# Nanobody mutations at the surface of a DUF86 domain-containing protein

The target was a DUF86 domain-containing protein, or possibly one domain of it.

Target sequence: MLLSNIELLNHILDEVSFVLNAVKGKEKDFVINDPVLSRAIIRSLEIIGEASAKVDPDFKLEHPEVEWRKMSNTRNRLIHDYFGVDYDIVWDIIISKLPDLEQAVKSIVSEK

Starting nanobody: EVQLVESGGGLVQAGGSLRLSCVASGISISGNNLAWYRQPPGNERDWVATIKGSRLWYADSVKGRFTVSRDNAKNTLYLQMNSLEPEDTATYYCWDITARIWGQGTLVTVSS

This is the structural model for those sequences.
């Protein structure tokens, strides 16, 4: 069964909100060294990338403010070698990219 | 006949500025969602900026340097590009998201 574009965006939003809430008020070193939290965050980033890749191309053109290709590229690194994951990049994604993504996806979903 | 025509491209030194215009004819852009894209030589078309109502969105690579705006009375979309870098070299296209119409493009070359 193929998910609709809006269902895919709701999945993305769930994962973004989880990660942002999970790291709220915590230091980088705590987050990347907690074996449960770091694994959960990496999995959420993988889900975000997987869902982004499934969104229809025409829908992506309607919402270019979502950086679809960047999300898919991040997924590719995280999916294949989490031992090689650069935690500076992971932290940058969380702090500087996910808030913008949350805002953009919320705007789209609220438009119906 | 309906078209979007970009202008204002050219050769500029790194650190310089350009202002691109996208003039619509045959349709009104008032109330439409609009975007700028760019296509670097030998690469795919990349998103640059979007304007939807009062909301503005920018690709990370241009934040703080580029400003999108519109003048509905002149039926024109603008892109002010400051602090230009050689990596900004591309053909720039306007995209009317609502009408699903691309412009023909204007070439920007930034020399070092």
């Amino acid at each position: 069964m193929l998910l609709s574009n809006i269902e895919l965006l709701n999945h993305i939003l769930d994962e973004v909100s989880f990660v942002l809430n999970a790291v709220k008020g915590k230091e980088k070193d705590f987050v990347i060294n907690d074996p449960v939290l770091s694994r959960a965050i990496i999995r959420s980033l993988e889900i975000i990338g997987e869902a982004s890749a499934k969104v229809d191309p025409d829908f992506k053109l309607e919402h270019p403010e979502v950086e679809w290709r960047k999300m898919s590229n991040t997924r590719n690194r995280l999916i294949h070698d989490y031992f090689g994951v650069d935690y500076d990049i992971v932290w940058d994604i969380i702090i500087s990219k996910l808030p913008d993504l949350e805002q953009a996806v919320k705007s789209i979903v609220s438009e119906k | 006949e309906v078209q979007l025509v970009e202008s204002g491209g050219g050769l500029v030194q790194a650190g310089g500025s350009l202002r691109l215009s996208c003039v619509a004819s045959g349709i009104s852009i008032s109330g439409n969602n609009l975007a700028w894209y760019r296509q670097p030589p030998g690469n795919e078309r990349d998103w640059v900026a979007t304007i939807k109502g009062s909301r503005l969105w920018y690709a990370d690579s241009v934040k703080g340097r580029f400003t999108v705006s519109r003048d509905n009375a002149k039926n024109t979309l603008y892109l002010q590009m400051n602090s230009l870098e050689p990596e900004d070299t591309a053909t720039y296209y306007c995209w009317d998201i609502t009408a699903r119409i691309w412009g023909q493009g204007t070439l920007v070359t930034v020399s070092s």

The site was a largely acidic surface formed by the target's helical D58, L61 and E62, its H63–E65 loop, and its C-terminal helix, which runs through D100 and E111. Numbering is sequential along each chain and follows no antibody scheme. All structures were modelled, and every effect came from comparing predictions, not measurements. Each candidate was made from, and compared with, the best nanobody so far, called the parent.

## CDR2 and its neighbouring loops

Candidate 1 carried K52S. In CDR2, K52 had formed a salt bridge with target E65 and hydrogen bonds to H63 and the E62 backbone. The result was predicted to be a far looser binder than the parent. It could not be placed reliably, probably because serine lacks the reach and charge to engage this acidic loop.

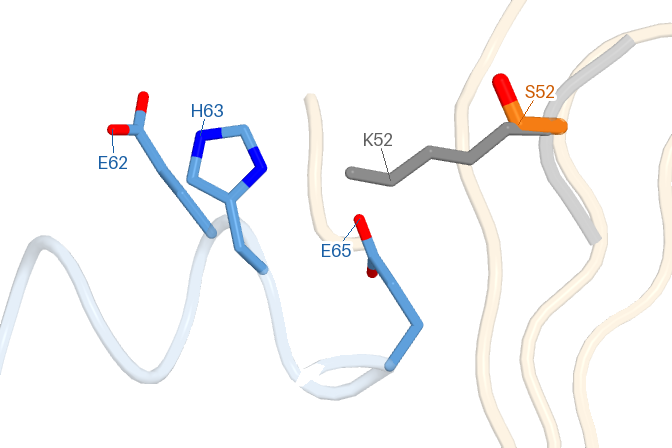
K52S overlaid on the parent's pose near target E62, H63 and E65, with the old side chain gray, the new one orange and target residues blue. Only one of the repeated predictions is pictured each time, with dashes for its possible hydrogen bonds; the text follows the consensus of the predictions, so the two can differ.

Candidate 2 carried S28T/R55K/W57Y/I97V. S28 in CDR1 had no stable contact. In CDR2, R55 had bonded to target S107 and E111, and W57 had rested against E65, Q103 and A104, while I97 in CDR3 lay on E62 and P64. Predicted binding was far worse than the parent's. No dependable pose emerged, and although the substitutions were conservative, shortening several contacting side chains may have loosened the fit.

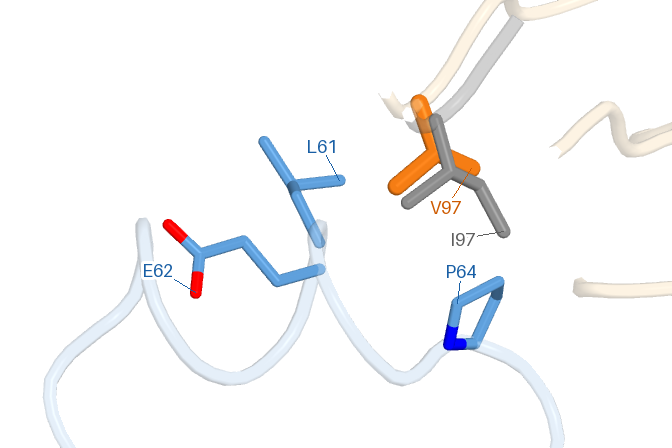
I97V beside target L61, E62 and P64.

Candidate 3 carried N32Q/N33Y/R55K/W57F. The CDR1 asparagines had made no lasting contact, whereas R55 and W57 had met the target's C-terminal helix. The computed change was a decrease in binding. The pose was uncertain, and the loss could not be assigned to any one mutation.

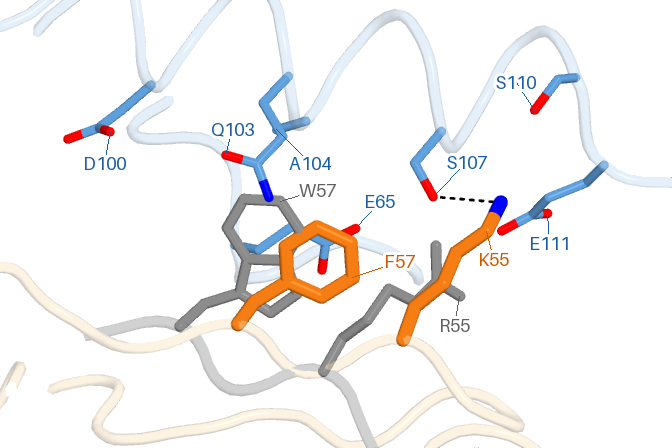
W57F and R55K near target E65, A104, S107 and E111.

## Around the target's D58–E65 stretch

Candidate 4 carried W95F in CDR3, where the tryptophan had hydrogen-bonded to the backbone of target L61. Once this mutation was made, the modelled interaction was strengthened, and the candidate became the parent. F95 only grazed L61, and the binder's Y37 and W47 lost packing on target P64 and E67, respectively, but its R100 gained a hydrogen bond to the D58 backbone. The smaller ring may have let CDR3 settle differently, although the contacts did not clearly explain the gain.

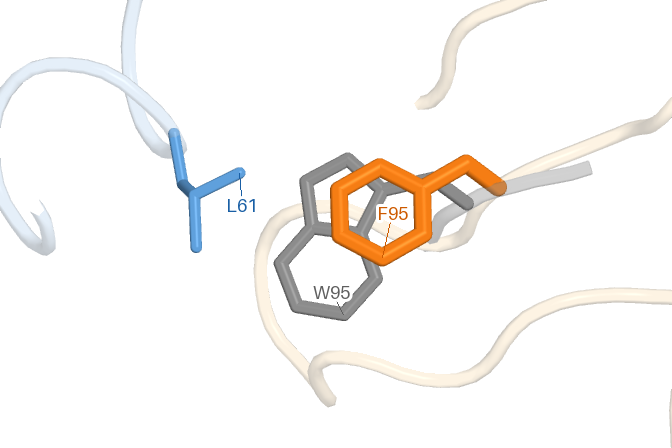
W95F beside target L61.

Candidate 5 carried T50R in CDR2, where threonine had only brushed target P64 and E65. This was predicted to leave binding about unchanged, and the parent was kept. R50 packed on P64, paired with E65 and bonded to the E62 backbone, as did the binder's N33. However, K52 lost its bonds to the same stretch, suggesting that one cation had merely replaced another.

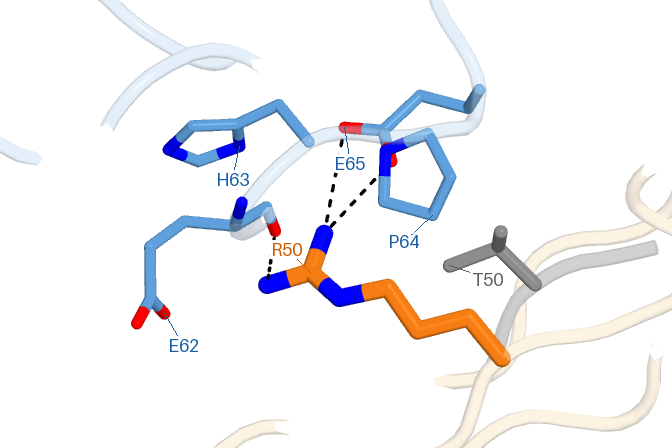
T50R against target E62, H63, P64 and E65.

Candidate 6 carried R55F/W57Y. In this parent, R55 had hydrogen-bonded to target S107 and W57 had packed against E65. The product was expected to bind more loosely than the parent. Y57 still lay on E65, but F55 found no steady partner, so the loss of the S107 bond may have gone uncompensated.

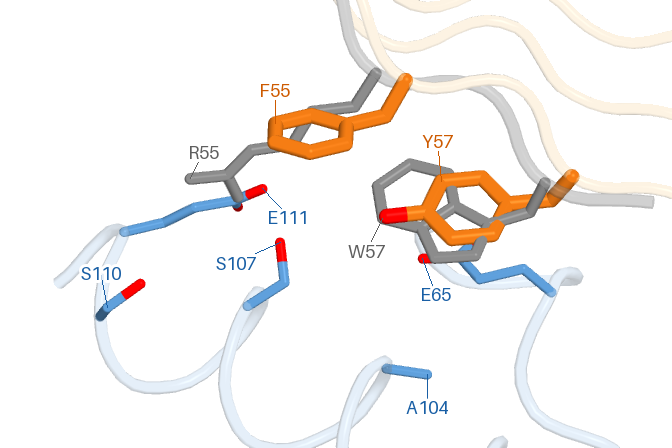
W57Y and R55F near target E65, S107, S110 and E111.

Candidate 7 carried T50E/R100Y. T50 had skimmed the target loop, while R100 in CDR3 had packed on L61 and held D58 through a salt bridge and a backbone hydrogen bond. Modelled binding was much poorer than the parent's. No reliable pose was found. Adding a carboxylate near target E65 and removing the cation beside D58 were both plausible causes.

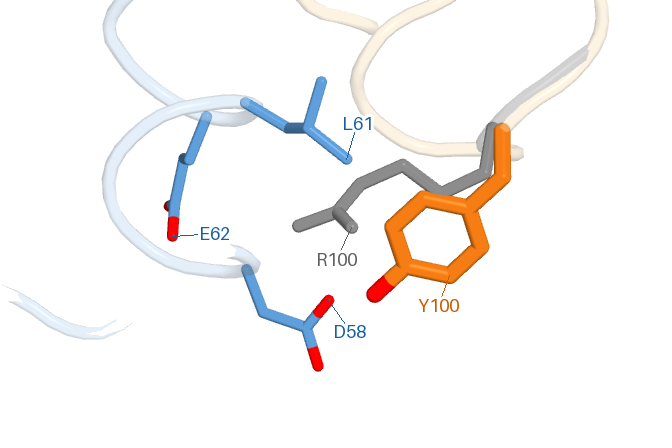
R100Y overlaid on the parent's pose near target D58, L61 and E62.

Candidate 8 carried T50H/K52S/R55Q/I97V. T50 had lightly touched the target loop, K52 had bonded to E62, H63 and E65, R55 had reached S107, and I97 had covered E62 and P64. The prediction was a large decrease in binding. The nanobody had no well-defined position, and K52S, already damaging alone, may have been enough to account for this.

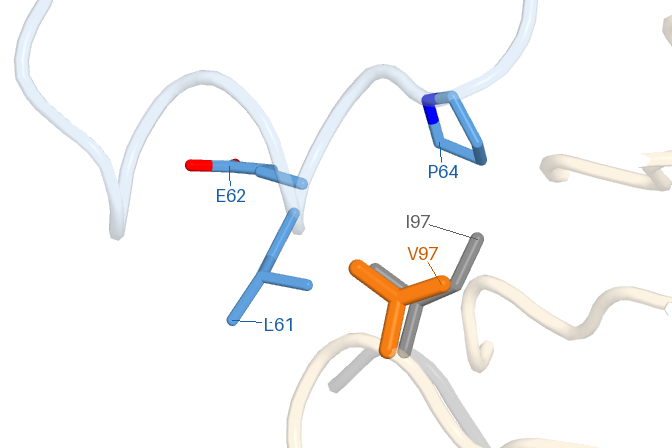
I97V overlaid on the parent's pose near target L61, E62 and P64.

## Between the target loop and the C-terminal helix

Candidate 9 carried T50R/K52R/R55F/I97L. As before, T50, K52 and I97 had faced the target's E62–E65 segment, and R55 had bonded to S107. With these mutations, the predicted interaction grew stronger, and all were carried forward.

R50 now bridged target E65 and E111, F55 lay against S110 and E111, and L97 kept the packing on E62 and P64. The binder's N33 gained a hydrogen bond to the E62 backbone, and W57 gained one to S107. R52 left the loop and sat near the like-charged target K112, while framework salt bridges to target R69, K97 and D100 disappeared. A closer tie between loop and helix probably outweighed these costs, but no single mutation could be credited.

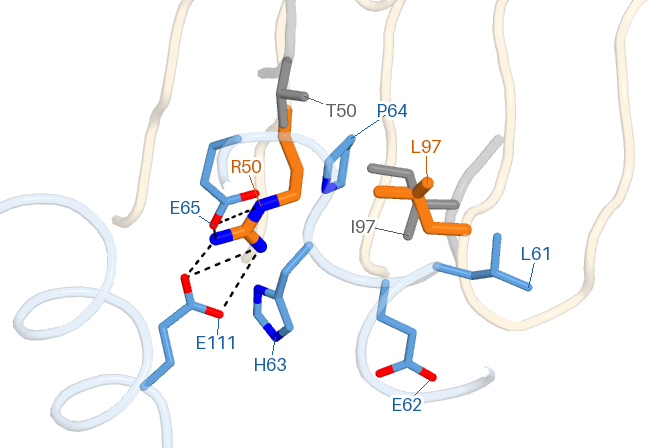
T50R and I97L near target E62, P64, E65 and E111.

Candidate 10 carried F55Y/L97D. F55 had rested on target S110 and E111, and L97 on E62 and P64. The pair was predicted to weaken binding greatly. No trustworthy pose resulted. An aspartate beside target E62 would trade nonpolar packing for repulsion, although the tyrosine may also have contributed.

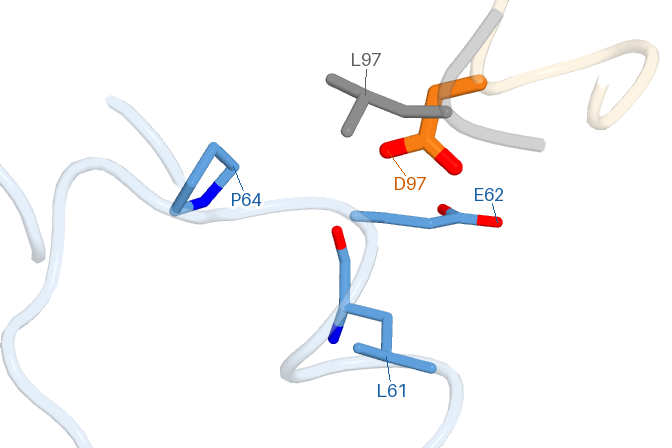
L97D overlaid on the parent's pose near target L61, E62 and P64.

Candidate 11 carried N33R/R50T/F55K/W57Y. N33 had bonded to the target's E62 backbone, R50 had paired with E65 and E111, and F55 and W57 had lined the C-terminal helix. The resulting nanobody was computed to bind far more loosely than the parent. Its placement was unresolved, with removal of the bridging arginine one likely cause.

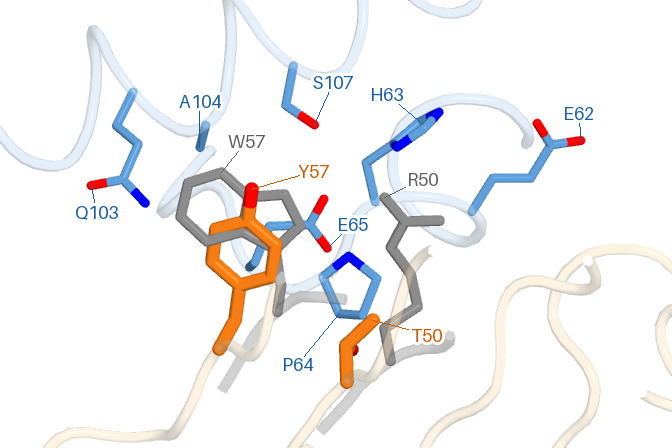
W57Y and R50T near target P64, E65, A104 and S107.

Candidate 12 carried N33H/R50N/F55N/W57N, replacing the same contacts with the target's E62 backbone, E65 and C-terminal helix. Binding was predicted to fall far below the parent's. Again no pose was reliable, perhaps because small, neutral asparagines supplied neither the arginine's charge nor the broad faces of the aromatic rings.

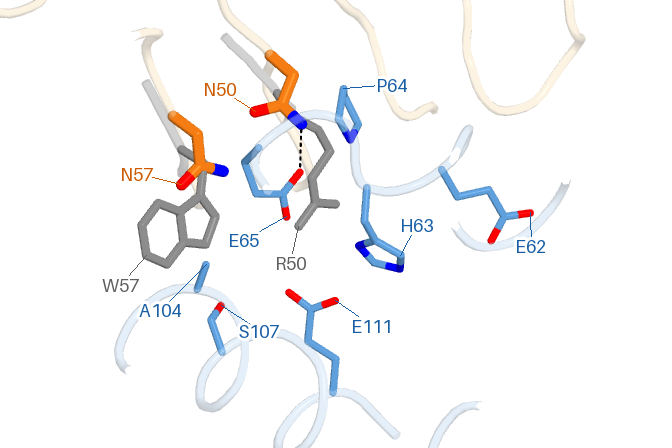
R50N and W57N near target E65, A104, S107 and E111.

Candidate 13 carried R50I/F55Y. R50 had linked target E65 and E111, and F55 had packed against S110 and E111. The modelled effect was a sharp drop in binding. I50 packed on P64 and E65, Y55 lay on S107, and R52 turned to H63 and E65, while the binder's N33 and W57 lost their hydrogen bonds. These new contacts apparently could not replace the link to E111.

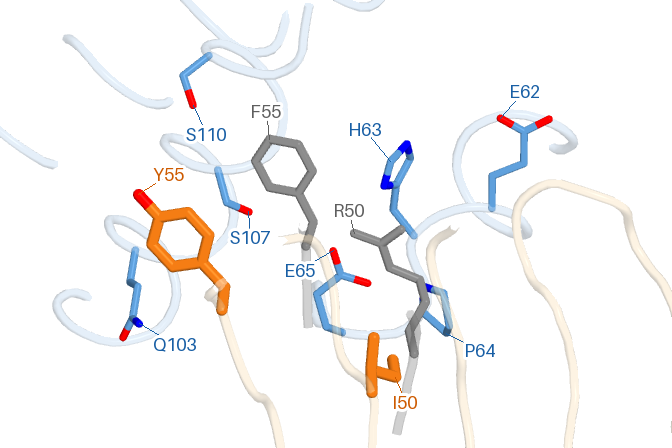
R50I and F55Y near target P64, E65, S107 and S110.

## The CDR3 and CDR2 sides of the site

Candidate 14 carried R100M. This CDR3 arginine had lain against target L61 and engaged both the side chain and backbone of D58. Once it was replaced, the predicted interaction was severely undermined. No credible pose remained. Methionine is also long and flexible, so the arginine's charge and hydrogen bonding were probably what mattered.

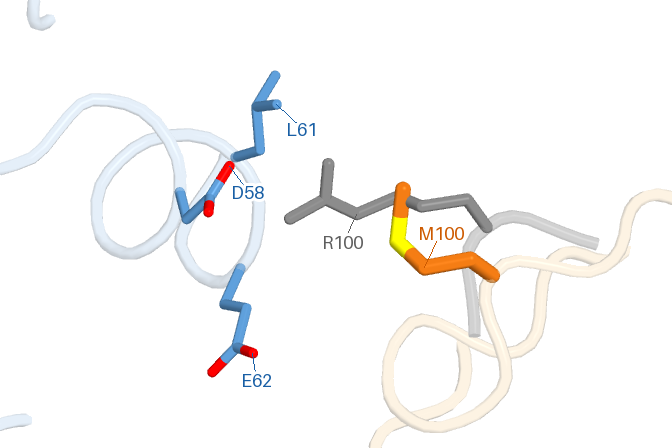
R100M overlaid on the parent's pose near target D58, L61 and E62.

Candidate 15 carried S28T/W57Y. S28 had no persistent contact, while W57 had packed on target E65, Q103, A104 and S107 and hydrogen-bonded to S107. The mutations were predicted to strengthen binding, and both entered the parent.

T28 made no steady contact either. Y57 packed on E65, S107, I108 and E111, and hydrogen-bonded to E111 and to the side chain and backbone of S107. The binder's R50 gained a bond to H63 and its R100 a salt bridge to E62, although R100 lost the D58 backbone and R50 and L97 lost some packing. The tyrosine hydroxyl was the likelier source of the gain, but it was not tested alone, and W57Y had appeared in poorer candidates with different neighbours.

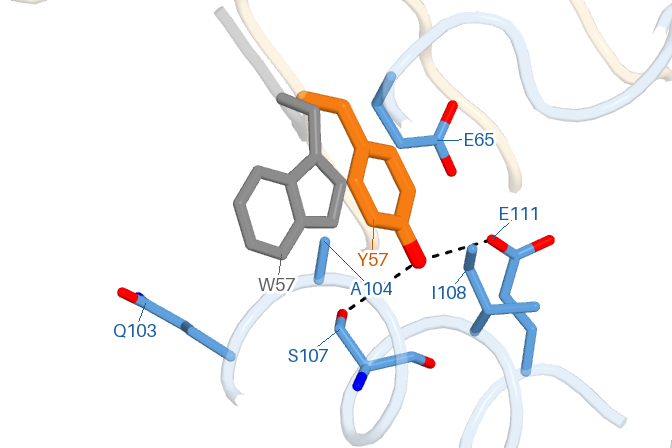
W57Y against target E65, S107, I108 and E111.

Candidate 16 carried R50T. R50 had bonded to target H63, packed on P64 and formed salt bridges with E65 and E111. The result was predicted to be a far looser binder than the parent. The pose shifted, T50 scarcely reached the loop, and the binder's N33 and F55 lost contact with E62 and S110, respectively. R52 bonded to E62 and H63, and Y37 met P64, without making up the loss. Arginine at position 50 had been neutral when first added, so its value probably depended on an arrangement that let it reach both glutamates.

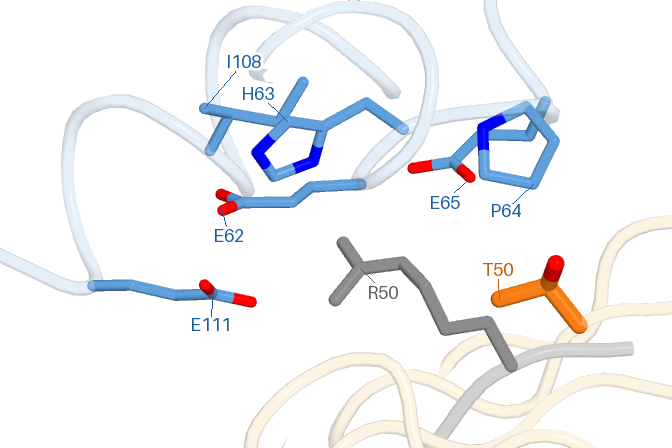
R50T near target H63, P64, E65 and E111.

## What the predictions favor at this site

The best design was candidate 15, which carried S28T/T50R/K52R/R55F/W57Y/W95F/I97L relative to the start. It was predicted to bind far better than the starting nanobody, with moderate confidence in the modelled interface.

Final nanobody: EVQLVESGGGLVQAGGSLRLSCVASGITISGNNLAWYRQPPGNERDWVARIRGSFLYYADSVKGRFTVSRDNAKNTLYLQMNSLEPEDTATYYCFDLTARIWGQGTLVTVSS

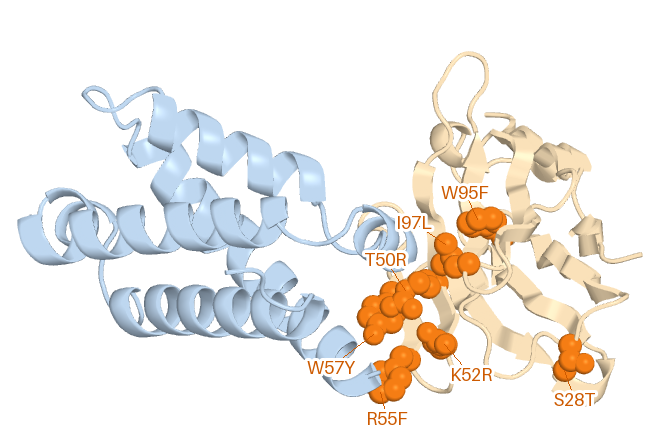
The final complex, with the target pale blue, the binder pale orange and side chains that differ from the start shown as orange spheres.

The predictions favored long, positively charged side chains facing the target's acidic groups. Single mutations gave the clearest support to binder R50, spanning target E65 and E111, and binder R100, pairing with D58 and E62. They also favored phenylalanine over tryptophan at binder position 95.

Evidence from combined mutations pointed to aromatic residues along the target's C-terminal helix, with F55 against S110 and E111 and Y57 hydrogen-bonding to S107 and E111. That pair fared poorly before the changes at 50, 52 and 97, so it appeared to depend on its surroundings. Binder N33, W47 and L97 accompanied the better designs, providing a backbone hydrogen bond and nonpolar packing along the target's E62–E65 segment.

The predictions argued against uncharged replacements for R50 or R100 and against shortening K52 to serine in the starting design. More tentatively, they disfavored acidic residues at binder positions 50 and 97. Like charges remained between binder R52 and target K112 and between binder D60 and target D100, and whether relieving them would help was not established.